Mutating a nanobody against a ParD family antitoxin

The nanobody covers a largely helical surface of a type II toxin-antitoxin system ParD family antitoxin from a Planctomycetales bacterium. Aromatic and aliphatic side chains form a hydrophobic patch there, bordered by arginines and acidic residues.

Target sequence: MSITLTPEQEAIVKSRVNAGMYESAATMIDKALTILEETEDRRARERVFFEREVRPALDALDRGEGKPLDMDEIIAEANRRLDERGVGY

Starting nanobody sequence: QVQLVESGGGLVQAGGSLRLSCAASGSISGLYLMGWYRQAPGKQRELVAAIFGEDIIRYADSVKGRFTLSRDNAKNTVYLQMNSLKPEDTAVYYCNVISSGSYWGQGTQVTVSS

In silico complex, binder last:
Amino acid sequence: MSITLTPEQEAIVKSRVNAGMYESAATMIDKALTILEETEDRRARERVFFEREVRPALDALDRGEGKPLDMDEIIAEANRRLDERGVGY
Amino acid sequence: QVQLVESGGGLVQAGGSLRLSCAASGSISGLYLMGWYRQAPGKQRELVAAIFGEDIIRYADSVKGRFTLSRDNAKNTVYLQMNSLKPEDTAVYYCNVISSGSYWGQGTQVTVSS
């Protein structure tokens, strides 16, 4: 399968390669795909954490059963996990 | 410290629309939960809509399909577009951010007349 860039996409790639930011168009594309995959993985982890921890707590608050401190603790835990994994989840 | 500034409330007839905005001052790093709660006279404060992380949004069942929460990533600002308003939507609407602590706006009155 071959992939054709739009003229705008090609100009962006050529400009950055010509500026020395990347060794080649292929290297730039490899980096872009790595970042995209990391972003997709992070969003998936956020969704899992939200559905497991955050949504139940929001639902409980909506029913008058939760406590505000529970939400603070849940968000603090999410941020602790972010710190342990560096730039991503 | 985070300060929240709400705007966009007012009086509208049933079926009308309003757009609320909430701008957070200061820097908020990491993950946070930001959104809108409302409180009608004599009732407990209840969730309307909140956003977590990059794009995960939770709506109360009573507003789903009528209200839309969005965020301006560049300005730490959330918007609540309220369409098909009903008298039951009459309340003070509060912006909230939960991060290292919980911060609340002063509230903005929304009144929907029949």

The structures and binding effects below are computed predictions that experiments would have to confirm. Residues are numbered sequentially along each chain, with no antibody numbering scheme, and belong to the binder unless marked as the target's.

At the start, L33 in CDR1, F52 in CDR2 and I98 in CDR3 meet the hydrophobic patch, which includes target F49, F50, V54, L58, M71 and I75. In CDR2, E54 and R58 form salt bridges with target R43 and D59, respectively. Each mutant is compared with the parent sequence, meaning the best design so far.

Mutant 1. Swapping in G30V, G53K and G101H is predicted to leave a much weaker binder, with no reliable pose. G30 in CDR1 grazes target N79 and L82, G53 in CDR2 grazes target E46, and G101 in CDR3 makes no lasting contact. Side chains here may crowd the interface or restrict loop shapes that glycine allows.

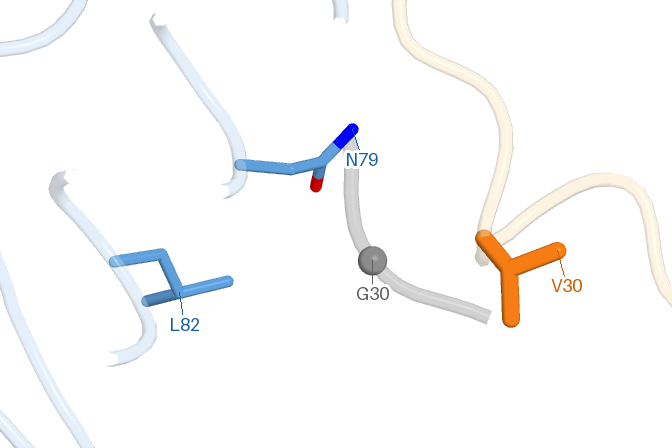
G30V, overlaid on the parent's pose near target N79 and L82, with the old side chain gray, the new one orange and target residues blue. These views use one predicted model apiece and draw its polar contacts as dashes; some don't hold up in repeat predictions, and the text doesn't count them.

Mutant 2. F52Q with I98W brings a predicted loss in complex formation, and the binder's placement becomes uncertain. In the parent sequence, F52 rests against target F49, F50, V54 and I75, a greasy setting that probably suits glutamine poorly. Tryptophan may also be too bulky beside target M71, D72 and I75.

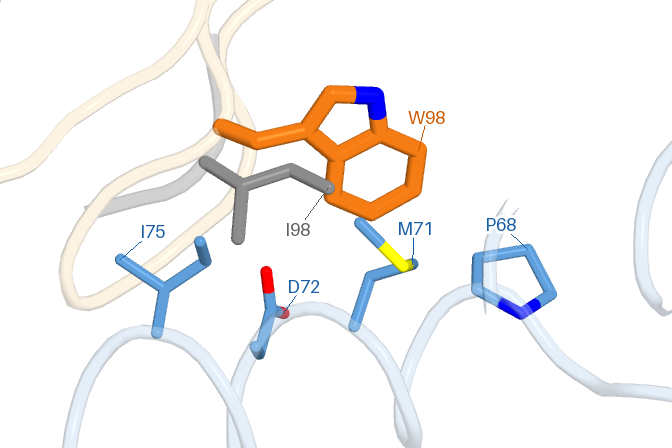
I98W beside target P68, M71, D72 and I75.

Mutant 3. The L31E, E54A and S99P mutant is modelled as a far worse binder than the parent sequence and finds no convincing pose. It puts an acid where L31 touches target E46 and Y89, removes the salt bridge to target R43, and stiffens CDR3. Any of these could contribute.

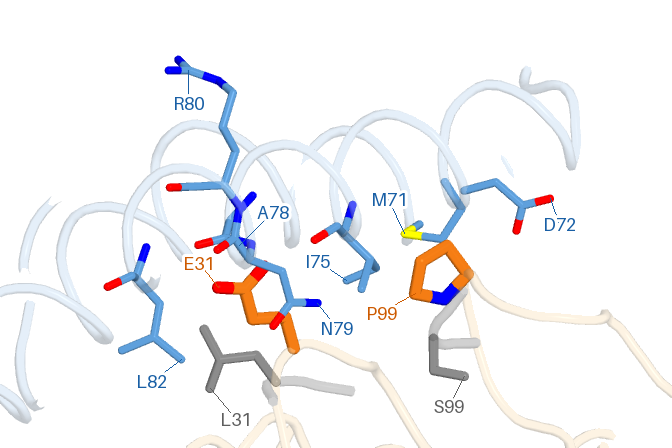
L31E and S99P, overlaid on the parent's pose near target I75, N79 and L82.

Mutant 4. I'd call L33V with F52L a heavy loser for predicted binding, and no dependable complex emerges. Both side chains stay hydrophobic but shrink. Valine may fall short of target L58, M71 and I75, while leucine may underfill the space beside target F49 and F50.

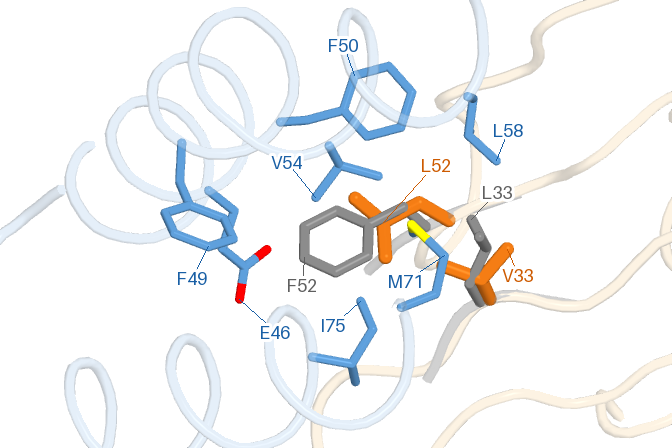
F52L and L33V among target F49, F50, V54, L58, M71 and I75.

Mutant 5. Introducing E54F, D55G and S102P is expected to weaken binding, and the pose is unresolved. The mutations strip CDR2 of its acids near target R43, plausibly costing electrostatic attraction. S102 only brushes target D72, though proline could reshape CDR3.

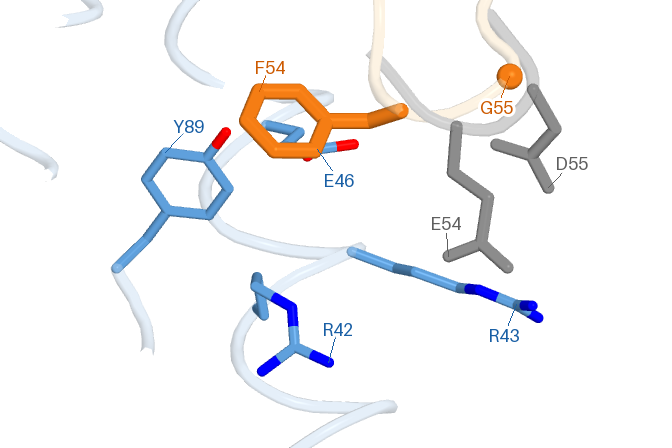
E54F and D55G, overlaid on the parent's pose near target R42, R43 and E46.

Mutant 6. I98L, S99G and G101A make essentially no difference to computed complex formation. L98 keeps target M71 but no longer packs against target D72 and I75, while L31 picks up target L82. G99 makes only glancing contacts and A101 no steady ones, suggesting some latitude in CDR3. The starting design remains the parent sequence.

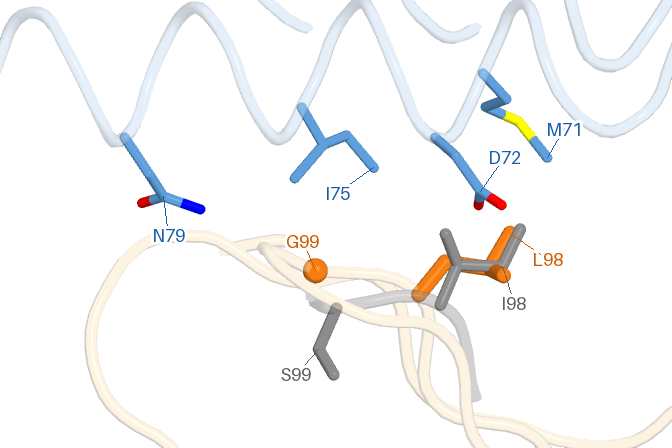
I98L and S99G beside target M71, D72, I75 and N79.

Mutant 7. The L33M and R58Y mutant is predicted to bind far better than the parent sequence, and replaces it. R58 pairs with target D59 but also sits near the like-charged target R55. Tyrosine removes that repulsion, lies against target F50, L58 and D59, and hydrogen-bonds to target D59 and the backbone of target L58 and D59. M33 keeps target L58 and M71 but loses target I75. The contacts point to tyrosine as the likelier cause, although neither mutation is tested alone.

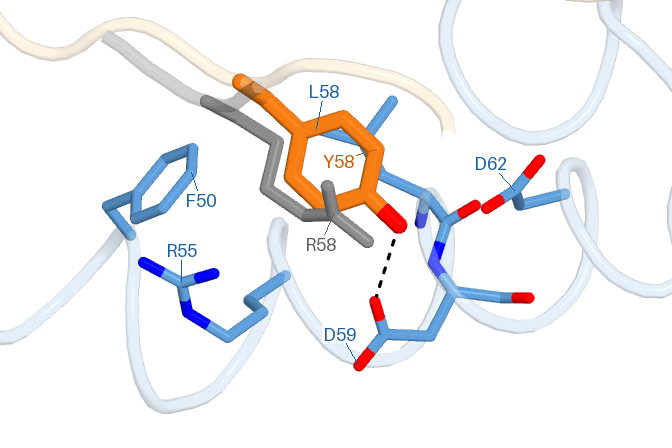
R58Y among target F50, R55, L58 and D59.

Mutant 8. I'd call L31I, I98D and S99V neutral for predicted binding, so the parent sequence stays. I31 trades target E46, F49 and Y89 for target A78 and L82, keeping its backbone hydrogen bond to target N79. D98 touches target I75 but brings negative charge near target D72, and V99 stays peripheral. Gains and losses may cancel, or all may be small.

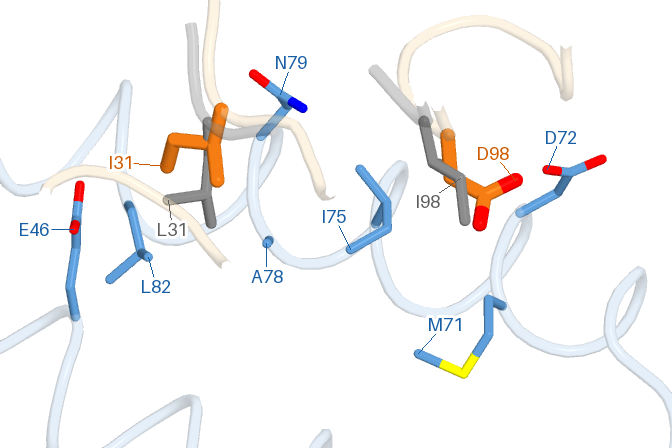
L31I and I98D near target D72, I75, A78, N79 and L82.

Mutant 9. Swapping in G53K, I56Y and Y58I is predicted to weaken binding greatly, leaving no trustworthy pose. Isoleucine cannot reproduce the side-chain hydrogen bonding of Y58 around target D59. Tyrosine may overfill the place of I56 against target R47 and F50, and lysine again replaces a CDR2 glycine.

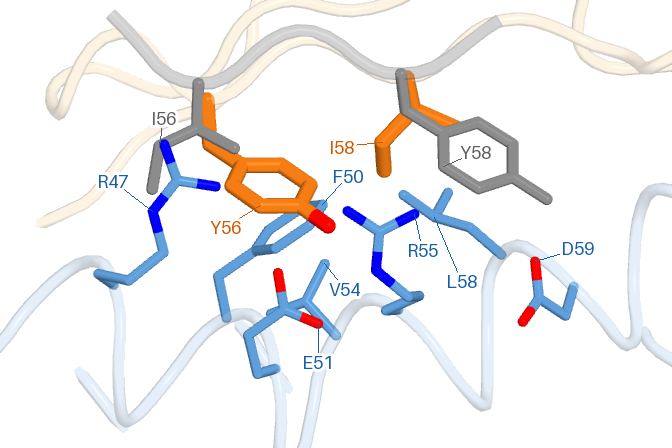
Y58I and I56Y, overlaid on the parent's pose near target R47, F50, L58 and D59.

Mutant 10. For L31I, E54D and I56E, the computed consequence is a large loss in complex formation, with no settled pose. The shorter D54 may reach target R42 and R43 less easily, and E56 puts charge where isoleucine covers target F50. Since L31I is tolerated in mutant 8, the CDR2 mutations are the stronger suspects.

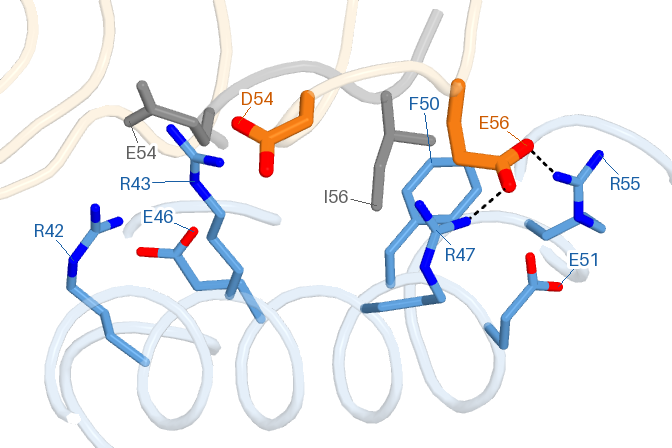
I56E and E54D near target R42, R43, R47 and F50.

Mutant 11. The L31A, F52Y and Y58S mutant is a far worse predicted binder than the parent sequence and cannot be placed reliably. Alanine and serine give up much of the bulk that meets target Y89 and F50, respectively. Y52 adds a hydroxyl in hydrophobic surroundings, which may carry its own cost.

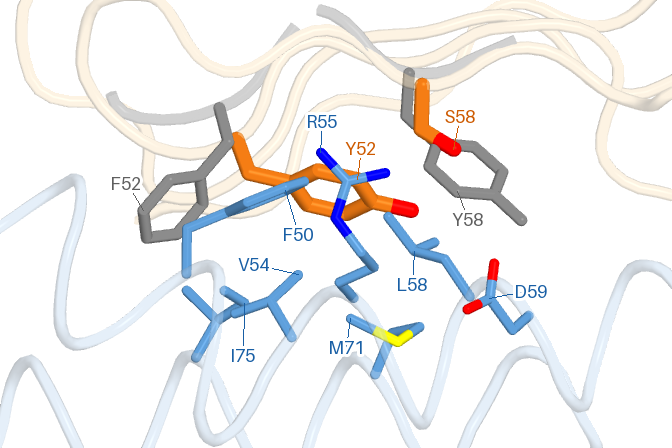
F52Y and Y58S, overlaid on the parent's pose near target F50, V54, D59 and I75.

Mutant 12. I'd call Y32D with I98M neutral for modelled binding, and neither is kept. Position 32 in CDR1 only skims target I75 either way, and methionine preserves the packing against target M71, D72 and I75. Elsewhere, E54 loses its backbone hydrogen bond to target E46 and Y58 its contact with target F50, without an evident penalty.

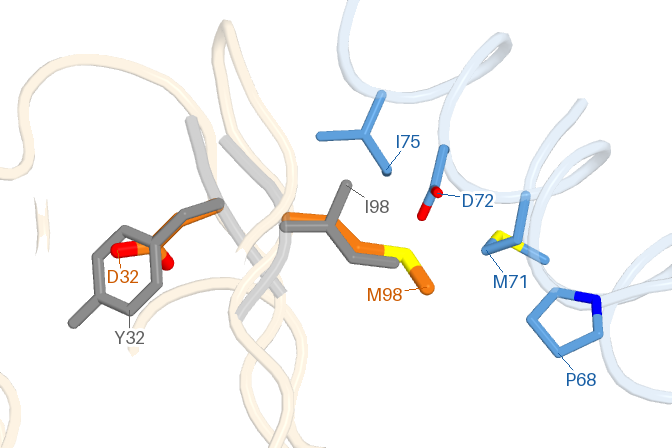
I98M and Y32D beside target M71, D72 and I75.

Mutant 13. Introducing I98D and S99V is expected to leave an about equally good binder, so the parent sequence stands. D98 retains isoleucine's neighbors despite the like charge of target D72. V99 gains a backbone hydrogen bond to target N79, while E54 loses its salt bridge to target R42. Comparison with mutant 8 suggests that L31I changes little in this background.

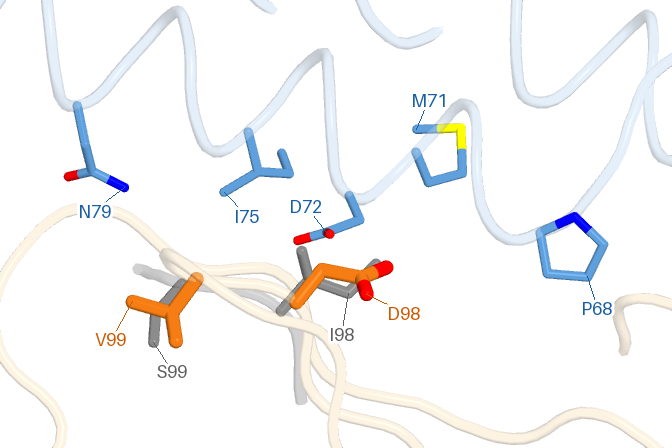
I98D and S99V beside target M71, D72, I75 and N79.

Mutant 14. G30Q, L31P and F52I bring a large predicted loss in complex formation, without a credible pose. Proline constrains the backbone and lacks an amide hydrogen, so it may disrupt the bond from position 31 to target N79. Isoleucine removes the ring beside target F49 and F50, and glutamine may crowd CDR1.

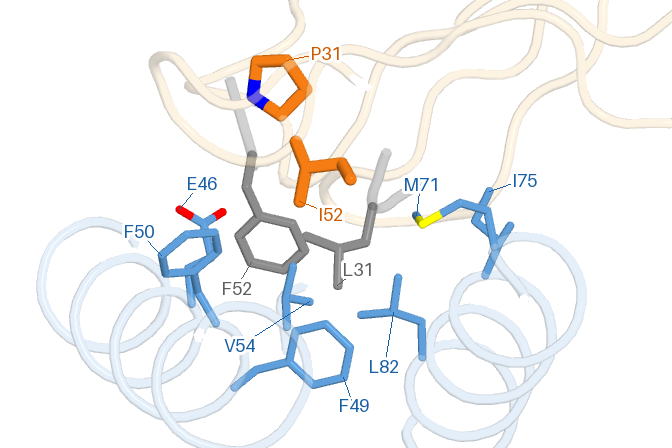
F52I and L31P among target F49, F50, V54, I75 and L82.

Mutant 15. The D55G, Y58G and I98V mutant is computed to bind far worse than the parent sequence, and its position is uncertain. D55 only brushes target R43, and position 98 accepts several other residues. Losing the tyrosine against target F50, L58 and D59 is therefore the most plausible cause.

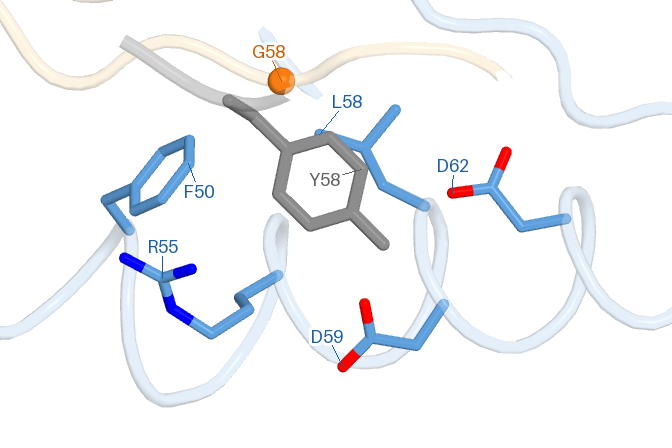
Y58G near target F50, R55, L58 and D59.

Mutant 16. I'd call L31I, M33L and S100N a winner for predicted binding, and this becomes the parent sequence. In CDR3, N100 packs against target N79, which serine only grazes. I31 exchanges target E46 and F49 for target A78 and L82 while holding target Y89 and N79, and the restored L33 touches target M71. Closer packing along this helix may outweigh the salt bridges that E54 loses with target R42 and R43, but no single mutation can claim the gain.

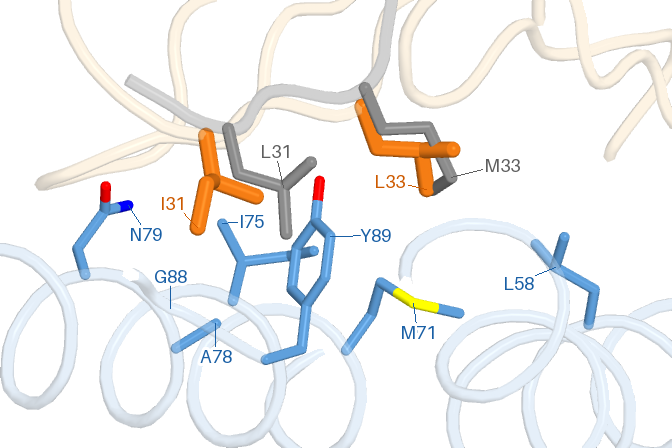
L31I and M33L near target M71, A78, N79 and Y89.

Mutant 17. Swapping in G30L and N100L is predicted to leave a much weaker binder. L100 gives up the packing against target N79 for a backbone hydrogen bond to target D72, while L30 hardly reaches the target. I31 loses target Y89, and E54 loses its packing against target R43 and its hydrogen bond to target E46, despite regaining a salt bridge. These scattered changes suggest a shifted fit.

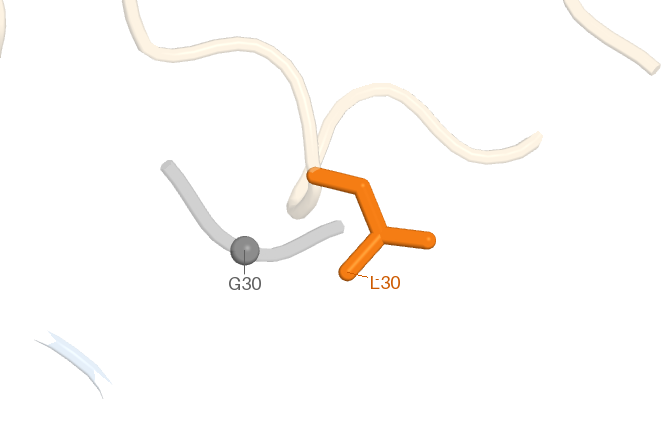
G30L, with the parent binder overlaid on the mutant's pose and no target residue close enough to draw.

Mutant 18. For G30T, F52Y and Y58Q, the predicted consequence is a loss in complex formation. T30 gains packing against target L82, but Y52 loses target F49 and Y89. Q58 hydrogen-bonds to target R55 and D59, yet lacks tyrosine's packing and backbone bonds at target L58 and D59. The new contacts apparently fail to repay those lost.

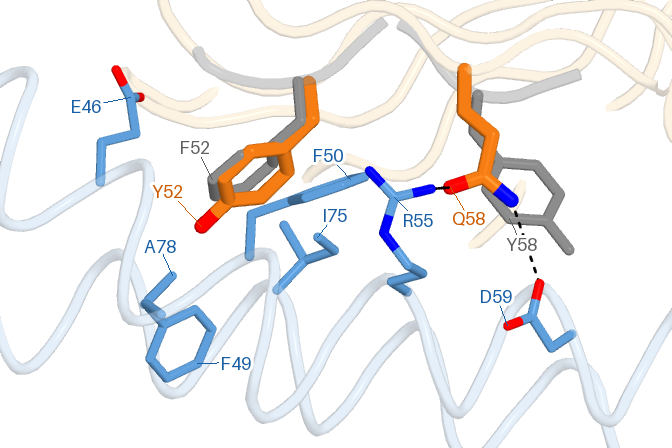
F52Y and Y58Q among target F49, F50, R55, D59 and I75.

The best design is mutant 16, which differs from the start by L31I, R58Y and S100N. It is predicted to bind far better than the starting nanobody, with moderate confidence in its modelled interface.

Final sequence: QVQLVESGGGLVQAGGSLRLSCAASGSISGIYLMGWYRQAPGKQRELVAAIFGEDIIYYADSVKGRFTLSRDNAKNTVYLQMNSLKPEDTAVYYCNVISNGSYWGQGTQVTVSS

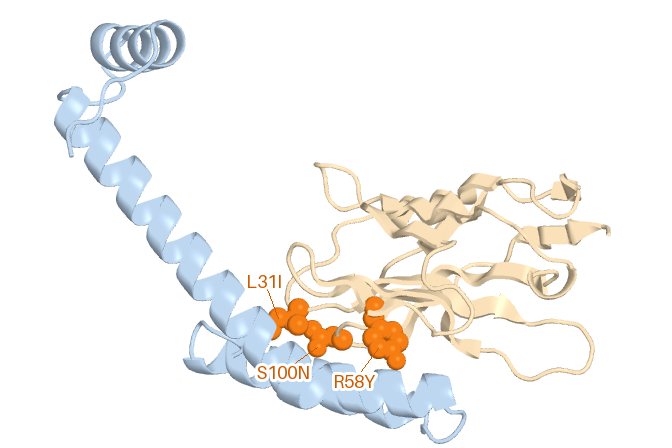
The final complex, with the target pale blue, the binder pale orange and side chains that differ from the start as orange spheres.

For this target, the predictions favor an interface carried by aromatic and hydrophobic residues in CDR2. Phenylalanine suits position 52 against target F49, F50, V54 and I75, and isoleucine suits position 56 beside target F50. Tyrosine at 58 supplies both packing and hydrogen bonds around target D59 without repelling target R55. Along the helix from target M71 to L82, they favor aliphatic side chains at 31 and 33, a backbone hydrogen bond from position 31 to target N79, and asparagine at 100. Positions 98 and 99 are more forgiving. Acids at 54 and 55 remain near target R43, although individual salt bridges track the outcomes poorly.

The predictions disfavor replacing F52 or Y58, putting charge at 56, introducing prolines into the binding loops, and adding side chains at G30 or G53. Each of these cautions is an inference from mutants that carry several mutations at once.